Researcher: The binder covers a largely helical patch of a bacterial Dabb family protein, where hydrophobic side chains lie among acidic ones.

The target sequence is MIKHIVFFKLSEDGMNQKDEIVNKLNNLKNEIDFIVDLEVGLNFAQEDRACDISLIVILNSKEDLEAYAVHDKHIPVVQFIKQYATESKVVDYEVK

The starting antibody Fv is VH: EVQLVESGGGLVQPGGSLRLSCAASGFILRHYKMSWVRQAPGKGLEWVATISYSDGDTYYLDSVKGRFTISRDSSKNTLYLQMNSLRAEDTAVYYCAPMARRSLNYWGQGTLVTVSS VL: DIQMTQSPSSLSASVGDRVTITCKASQNIDTYLAWYQQKPGKAPKTLIYLADELQTGVPSRFSGSGSGTDFTLTISSLQPEDFATYFCLQVGSFPYTFGQGTKVEIK

The two are predicted to dock like this:
Amino acid sequence: MIKHIVFFKLSEDGMNQKDEIVNKLNNLKNEIDFIVDLEVGLNFAQEDRACDISLIVILNSKEDLEAYAVHDKHIPVVQFIKQYATESKVVDYEVK
Amino acid sequence: EVQLVESGGGLVQPGGSLRLSCAASGFILRHYKMSWVRQAPGKGLEWVATISYSDGDTYYLDSVKGRFTISRDSSKNTLYLQMNSLRAEDTAVYYCAPMARRSLNYWGQGTLVTVSS
Amino acid sequence: DIQMTQSPSSLSASVGDRVTITCKASQNIDTYLAWYQQKPGKAPKTLIYLADELQTGVPSRFSGSGSGTDFTLTISSLQPEDFATYFCLQVGSFPYTFGQGTKVEIK
């Protein structure tokens, strides 16, 4: 199994859109049937290194990660977040 | 490594039928929007058909609608194009590829269909 | 249906020249446009997706721009291996439609 983890930092305008970003991310579970599990979190701790939103996606394989990345239901969500994110960081790793 | 291998082309008379196959390896074909694209000799590219994430979710070029059927067999990881009532204007090299809002560089080498009396 | 009007239909340029190819969509397609390169006897090769995103392994001299209806492919310094026909494709709505192609010849 694969964990795909993304952290977003948002612009000021993006903070005003955070609930919509969370809703769009959460809806991916309903739109992409090979997602095993998905979790979206809003950061509550204030510190310089903190990001604003976390996304955790669980997939069966590296092949499914590629299919997820280019999925037509995923693309509009990526484009929406791109308008509001100043930074995104990703870690992808295998889980036994 | 990702591979797409088209087959099933050949010479056929007008009104005839052919079934094209596209065998995929290195990815799960059902997780992608899969398309057939054709190119007549010396001409540009033309989209023919797409099958989306559900088997009943199919789309066709108007000139082939009712004559061609796109399908897949997920157990064989293979895409098909059933071509009936073939016409001279269907003569082309046929490619399969995943085609969606984000395109991938996964193309087969094509299979030639020649419709000639 | 969305028509894609590609210009020019052909061009000749020297190695090192900046080359610009345009596509105009008859309707708004947001950024759902891809650019392809095709050499004779070969399958098409994806260069650009989402109007401006460079496909993995494509040289950085290629770039795309535009949104809505007006799109541009630029080759900043033409190389001998860039002899090809270039196509745009809209993937915003069915039927998907290609531009007519631009043949680039090195003079």

How do they meet?

Modeller: All the structures and binding effects here are predictions, with no measurements behind them. H: and L: mark the binder's heavy and light chains, each numbered sequentially, and target residues have no prefix.

H:K33, H:Y53 and H:R101 gather around D72 in a target loop. CDR-H3 and L:L50 cover the helical residues V70 and I75, while CDR-H1 reaches D33, F34, D64 and A67. The light chain also makes polar contacts with Q79 and K82.

Researcher: What happens with H:I28L, L:Y32G and L:Y96F?

Modeller: A large predicted loss, so the start remains the working design. L:Y32 in CDR-L1 hydrogen-bonds to Q79, while H:I28 and L:Y96 only graze D64 and D72. The mutant cannot be placed reliably on the target. Removing the tyrosine side chain near Q79 may contribute.

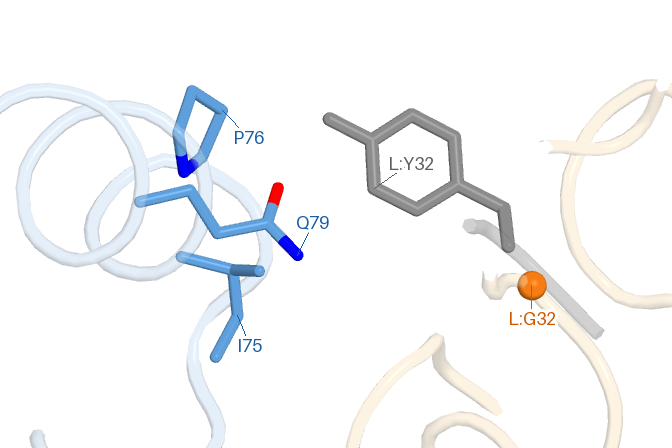
L:Y32G beside I75, P76 and Q79, with the old side chain gray, the new one orange and target residues blue. Throughout, dashed lines are the polar contacts of just the one model drawn; only those that persist from model to model count as bonds in the text.

Researcher: And H:K33R, H:A100G and H:R101Y?

Modeller: These bring a predicted gain and enter the working design. In CDR-H1, arginine keeps lysine's salt bridge to D72, though not its packing. In CDR-H3, H:G100 skims D72 as alanine does. H:Y101 retains the hydrogen bond from its own backbone to D72 and the packing on D72 and I75, gives up a bond to D72's backbone, and adds P76. A ring against proline may explain the gain, which comes despite H:Y106 losing its hydrogen bond to E66, but no mutation is isolated.

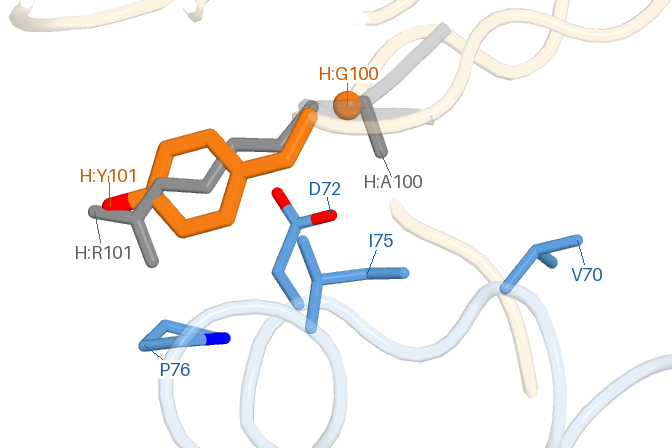
H:R101Y and H:A100G with V70, D72, I75 and P76.

Researcher: What about H:R33H with H:G100R?

Modeller: The predicted loss is large, and no dependable binding arrangement emerges. Histidine, shorter and mostly neutral, probably cannot sustain the D72 salt bridge, and arginine may crowd the space where glycine approaches D72.

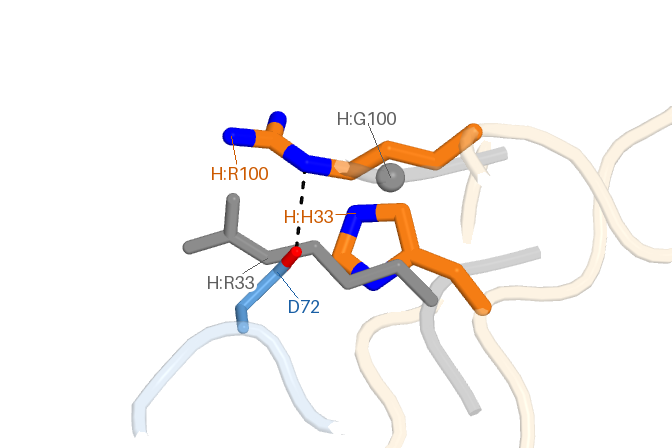
H:R33H and H:G100R near D72.

Researcher: How do H:R33K, H:L104Q and L:L50H fare?

Modeller: They give a large predicted loss, with the new contacts uncertain. Lysine already pairs with D72 in the starting design, so suspicion falls on the leucines. H:L104 in CDR-H3 covers V70, L:L50 in CDR-L2 covers I75, and polar replacements may suit those hydrophobic partners poorly.

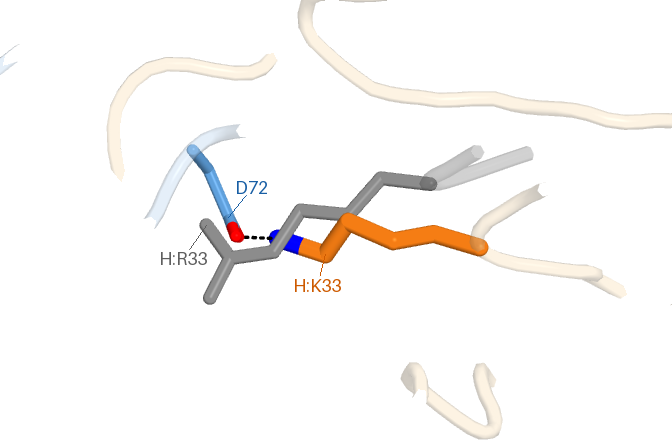
H:R33K next to D72.

Researcher: Take H:H31L and H:R102M.

Modeller: That pair shows a large predicted loss. In CDR-H1, leucine keeps histidine's contact with F34 and adds A67, but forfeits the hydrogen bond to D64. In CDR-H3, methionine covers V70 and I75 just as arginine does, making the missing bond the likelier cause.

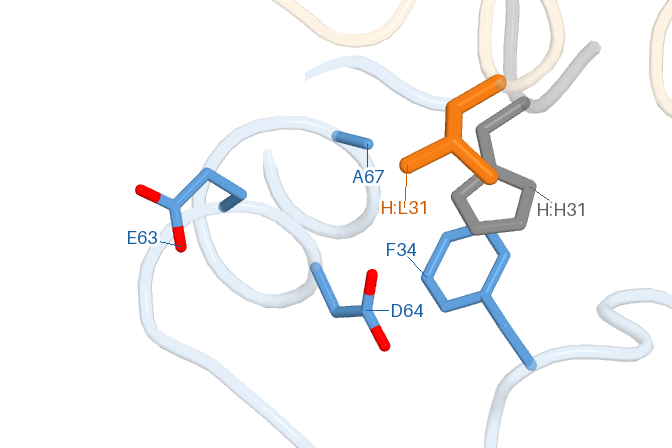
H:H31L among F34, E63, D64 and A67.

Researcher: What of H:H31R, L:Y32W and L:E53W?

Modeller: A large loss is predicted. H:R31 rests against F34 and A67 and turns the D64 hydrogen bond into a salt bridge. L:W32 packs against I75 and Q79, where tyrosine now only brushes I75 and P76. However, L:E53W in CDR-L2 removes the salt bridge to K82. That, or the added bulk, may outweigh the new contacts.

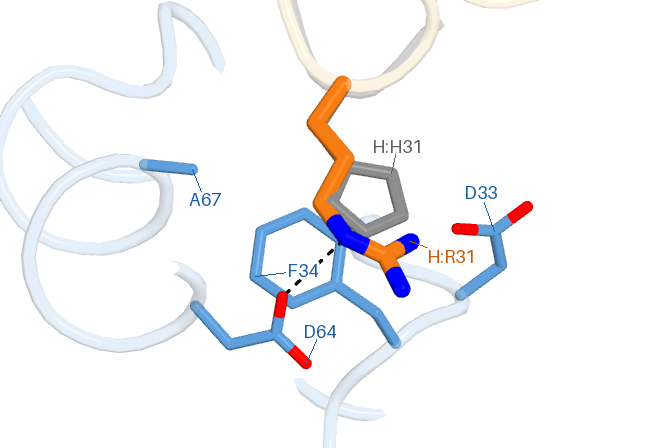
H:H31R with D33, F34, D64 and A67.

Researcher: And H:R33N with H:Y106N?

Modeller: This is a large predicted loss, without a trustworthy model of the complex. H:Y106 in CDR-H3 hardly reaches E66 in the working design, so the more plausible cost is exchanging the arginine at D72 for a short, uncharged amide.

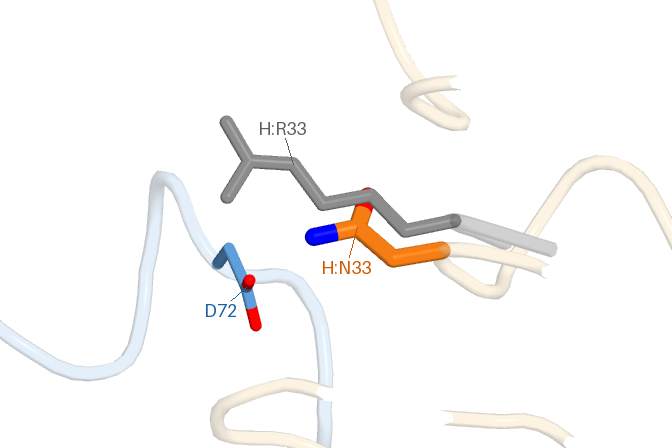
H:R33N near D72, overlaid on the working design's pose.

Researcher: Where do H:R33K, H:R102F and L:G92Y lead?

Modeller: To essentially no predicted change, so the working design stays. Lysine keeps the D72 salt bridge and also packs there, phenylalanine takes over arginine's contacts with V70 and I75, and neither residue at L:92 in CDR-L3 steadily meets the target. This suggests that either lysine or arginine serves at H:33, and that H:102 needs no charge.

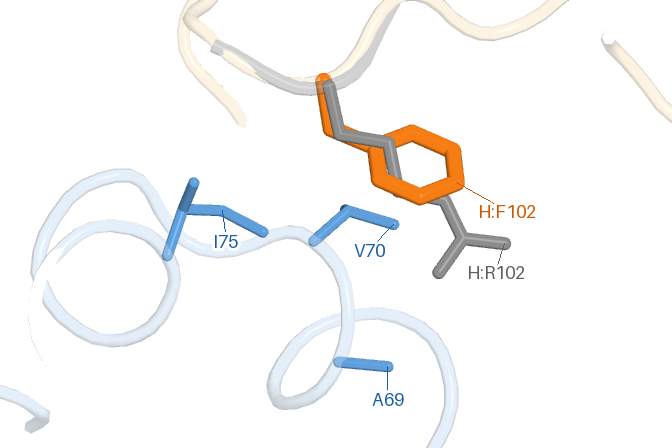
H:R102F beside A69, V70 and I75.

Researcher: What do H:Y101H, L:Y32M and L:Y96M do?

Modeller: They produce a large predicted loss and leave the binder's position unsettled. The light-chain tyrosines have only glancing contacts, though they may support neighbouring loops. Histidine's smaller ring may cover I75 and P76 less well than H:Y101.

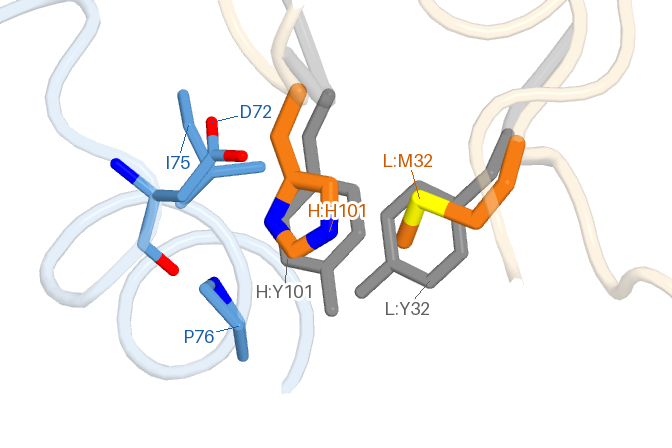
H:Y101H and L:Y32M with D72, I75 and P76, overlaid on the working design's pose.

Researcher: How about H:R30Y, H:Y32F and L:L50Y?

Modeller: The mutant suffers a large predicted loss, and its interface is uncertain. In CDR-H1, H:R30 now only grazes D33, while H:Y32 lies against A67 and V70. The mutations remove a positive charge and a hydroxyl near an acidic surface, and L:Y50 may be too bulky for leucine's place on I75. Any of these could matter.

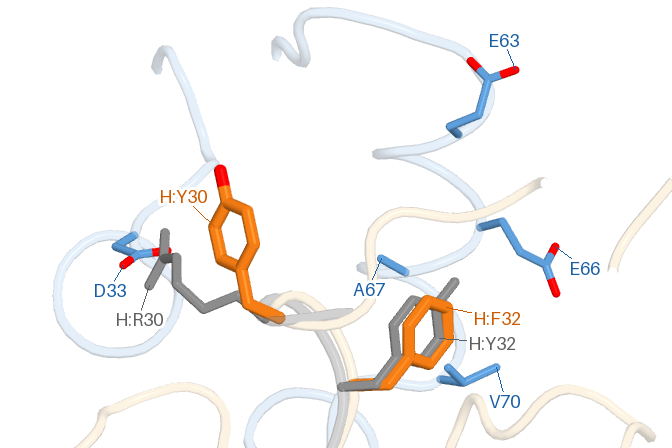
H:Y32F and H:R30Y with D33, A67 and V70, overlaid on the working design's pose.

Researcher: Consider H:H31I, H:Y101R and L:L50G.

Modeller: Together they cause a large predicted loss, with no reliable placement. Isoleucine cannot supply histidine's hydrogen bond to D64, and glycine has no side chain to cover I75. H:R101 restores the starting residue, which lacks tyrosine's packing against P76 in the starting design.

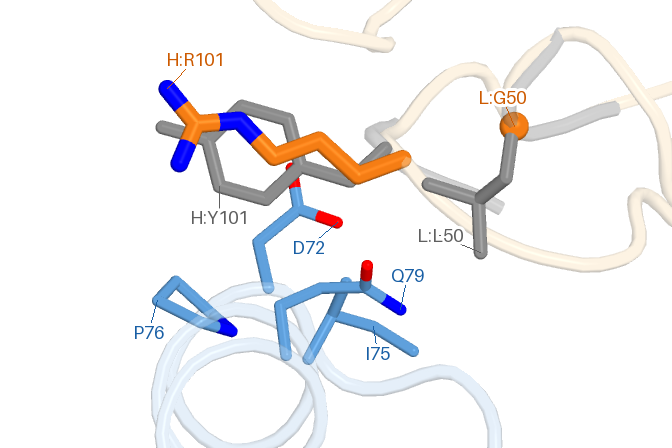
H:Y101R and L:L50G with D72, I75, P76 and Q79, overlaid on the working design's pose.

Researcher: What follows from H:H31S and H:Y53R?

Modeller: A large predicted loss, and the new contacts cannot be read with confidence. Serine is probably too small to span F34 and D64. H:Y53 in CDR-H2 leans on H71 and hydrogen-bonds to D72's backbone, a fit that arginine may not reproduce even though its charge complements D72.

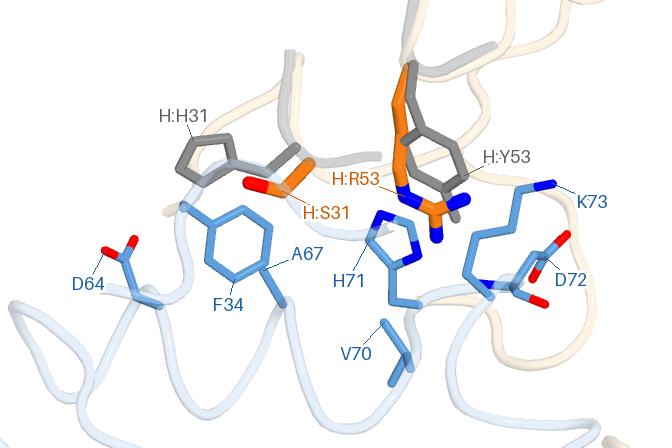
H:Y53R and H:H31S with F34, D64, H71 and D72, overlaid on the working design's pose.

Researcher: And H:G100I, L:T31R and L:L50D?

Modeller: Here the predicted loss is large and the binding geometry doubtful. Branched isoleucine may not fit glycine's space beside D72, and aspartate puts a charge where leucine covers hydrophobic I75. L:T31 in CDR-L1 now scarcely meets Q79, so arginine's effect there is hard to judge.

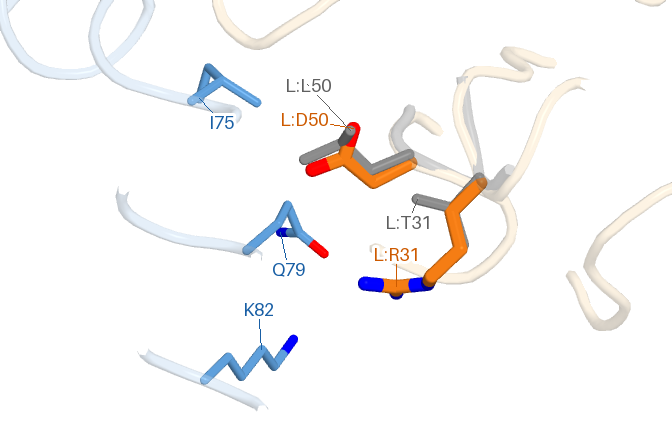
L:L50D and L:T31R with I75, Q79 and K82, overlaid on the working design's pose.

Researcher: How does H:Y101L with L:Y32K compare?

Modeller: It amounts to a large predicted loss, with no convincing complex. Both tyrosines sit by I75 and P76, H:Y101 closely and L:Y32 loosely. Removing both rings and introducing a charge probably leaves that hydrophobic patch poorly matched.

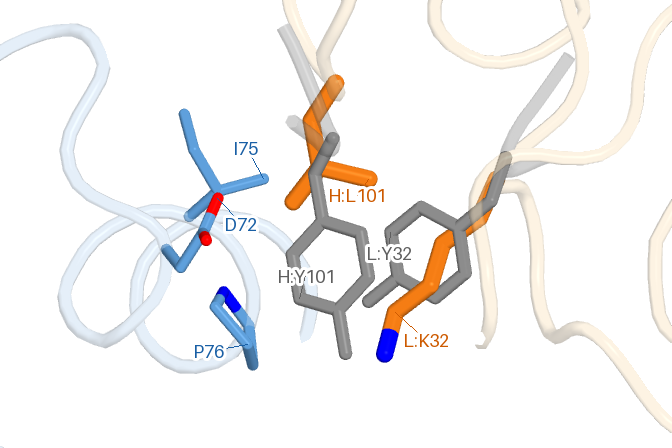
H:Y101L and L:Y32K near D72, I75 and P76.

Researcher: What about H:I28T, H:S103T and L:T31I?

Modeller: A gain is predicted, and all three join the working design. L:I31 packs against Q79, which threonine only brushes, perhaps using the nonpolar part of the glutamine side chain. H:T28 in CDR-H1 grazes D64 as isoleucine does, and H:103 in CDR-H3 has no lasting target contact either way. The Q79 packing is a plausible explanation, but the other mutations could help by shaping their loops.

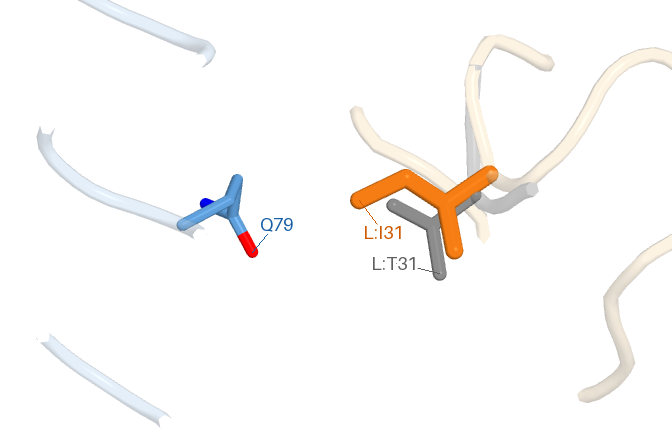
L:T31I beside Q79.

Researcher: Take H:G100H, L:I31Y and L:L50N.

Modeller: The result is a large predicted loss, with the mutant's placement unresolved. Histidine adds bulk near D72, tyrosine may disturb isoleucine's fit on Q79, and asparagine offers I75 a polar partner in place of leucine.

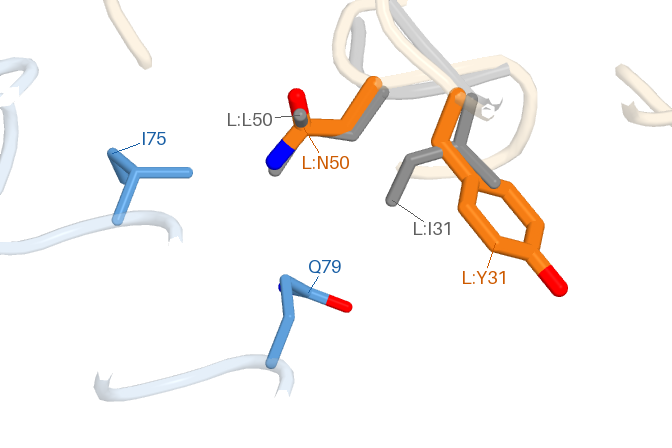
L:I31Y and L:L50N with I75 and Q79, overlaid on the working design's pose.

Researcher: What happens with H:F27K, H:Y53E and H:L104V?

Modeller: They incur a large predicted loss. In CDR-H1, H:K27 forms a salt bridge to E66, whereas phenylalanine merely skims E63, and H:V104 still covers V70. H:E53 keeps the H71 contact and the bond to D72's backbone, but loses packing on D72 and brings a negative charge close to it. That repulsion may outweigh the new bridge.

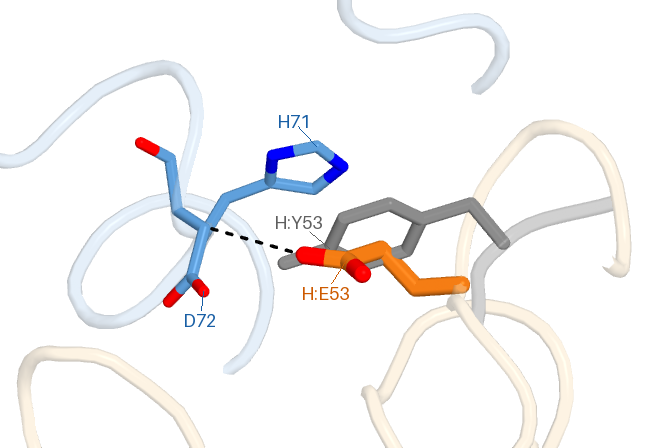
H:Y53E beside H71 and D72.

Researcher: And H:R102A with L:F94D?

Modeller: This pair yields a predicted gain and is carried forward. H:A102 lies against both V70 and I75, while arginine in the working design packs only against V70. L:94 in CDR-L3 has no stable target contact before or after. Elsewhere, H:S54 gains a hydrogen bond to D33, and H:R33 loses packing on D72 but keeps its salt bridge. Alanine may let the loop settle more closely, though the two mutations' effects cannot be separated.

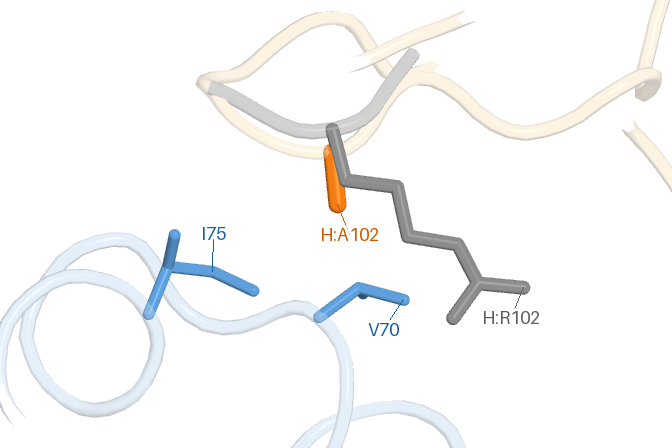
H:R102A with V70 and I75.

Researcher: Which design is best overall?

Modeller: That last mutant, with a large predicted gain over the start and a confidently modelled interface. It carries H:I28T, H:K33R, H:A100G, H:R101Y, H:R102A, H:S103T, L:T31I and L:F94D.

Its sequence is VH: EVQLVESGGGLVQPGGSLRLSCAASGFTLRHYRMSWVRQAPGKGLEWVATISYSDGDTYYLDSVKGRFTISRDSSKNTLYLQMNSLRAEDTAVYYCAPMGYATLNYWGQGTLVTVSS VL: DIQMTQSPSSLSASVGDRVTITCKASQNIDIYLAWYQQKPGKAPKTLIYLADELQTGVPSRFSGSGSGTDFTLTISSLQPEDFATYFCLQVGSDPYTFGQGTKVEIK

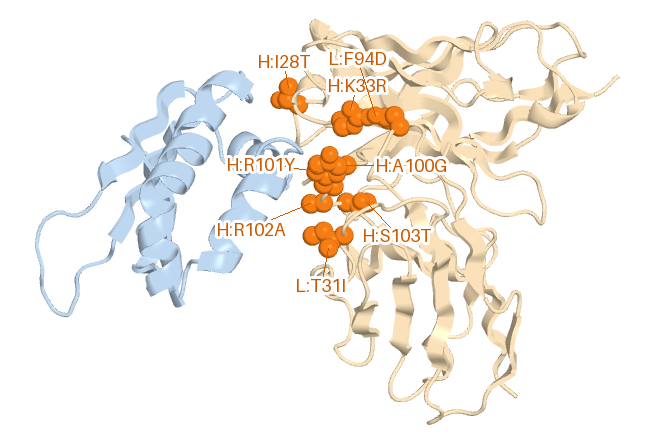
The whole final complex, with the target pale blue, the binder pale orange and side chains that differ from the start as orange spheres.

Researcher: So what does this target want from a binder?

Modeller: The predictions favor surrounding D72 with arginine or lysine at H:33 and tyrosines at H:53 and H:101, the latter also covering I75 and P76. They favor compact hydrophobic side chains over V70, I75 and Q79, supplied by H:A102, H:L104, L:L50 and L:I31, with H:Y32 against A67. Around the rim, the modelled polar pairs are H:H31 with D64, H:S54 with D33, H:Y106 with E66 and L:E53 with K82.

Because the mutations come in groups, rules for single positions remain inferences. The predictions argue against losing the positive charge at H:33, adding bulk at H:100, placing an acid beside D72, or replacing H:H31, H:Y101 or L:L50. An extra salt bridge is no assurance of a predicted gain when established contacts are disturbed alongside it.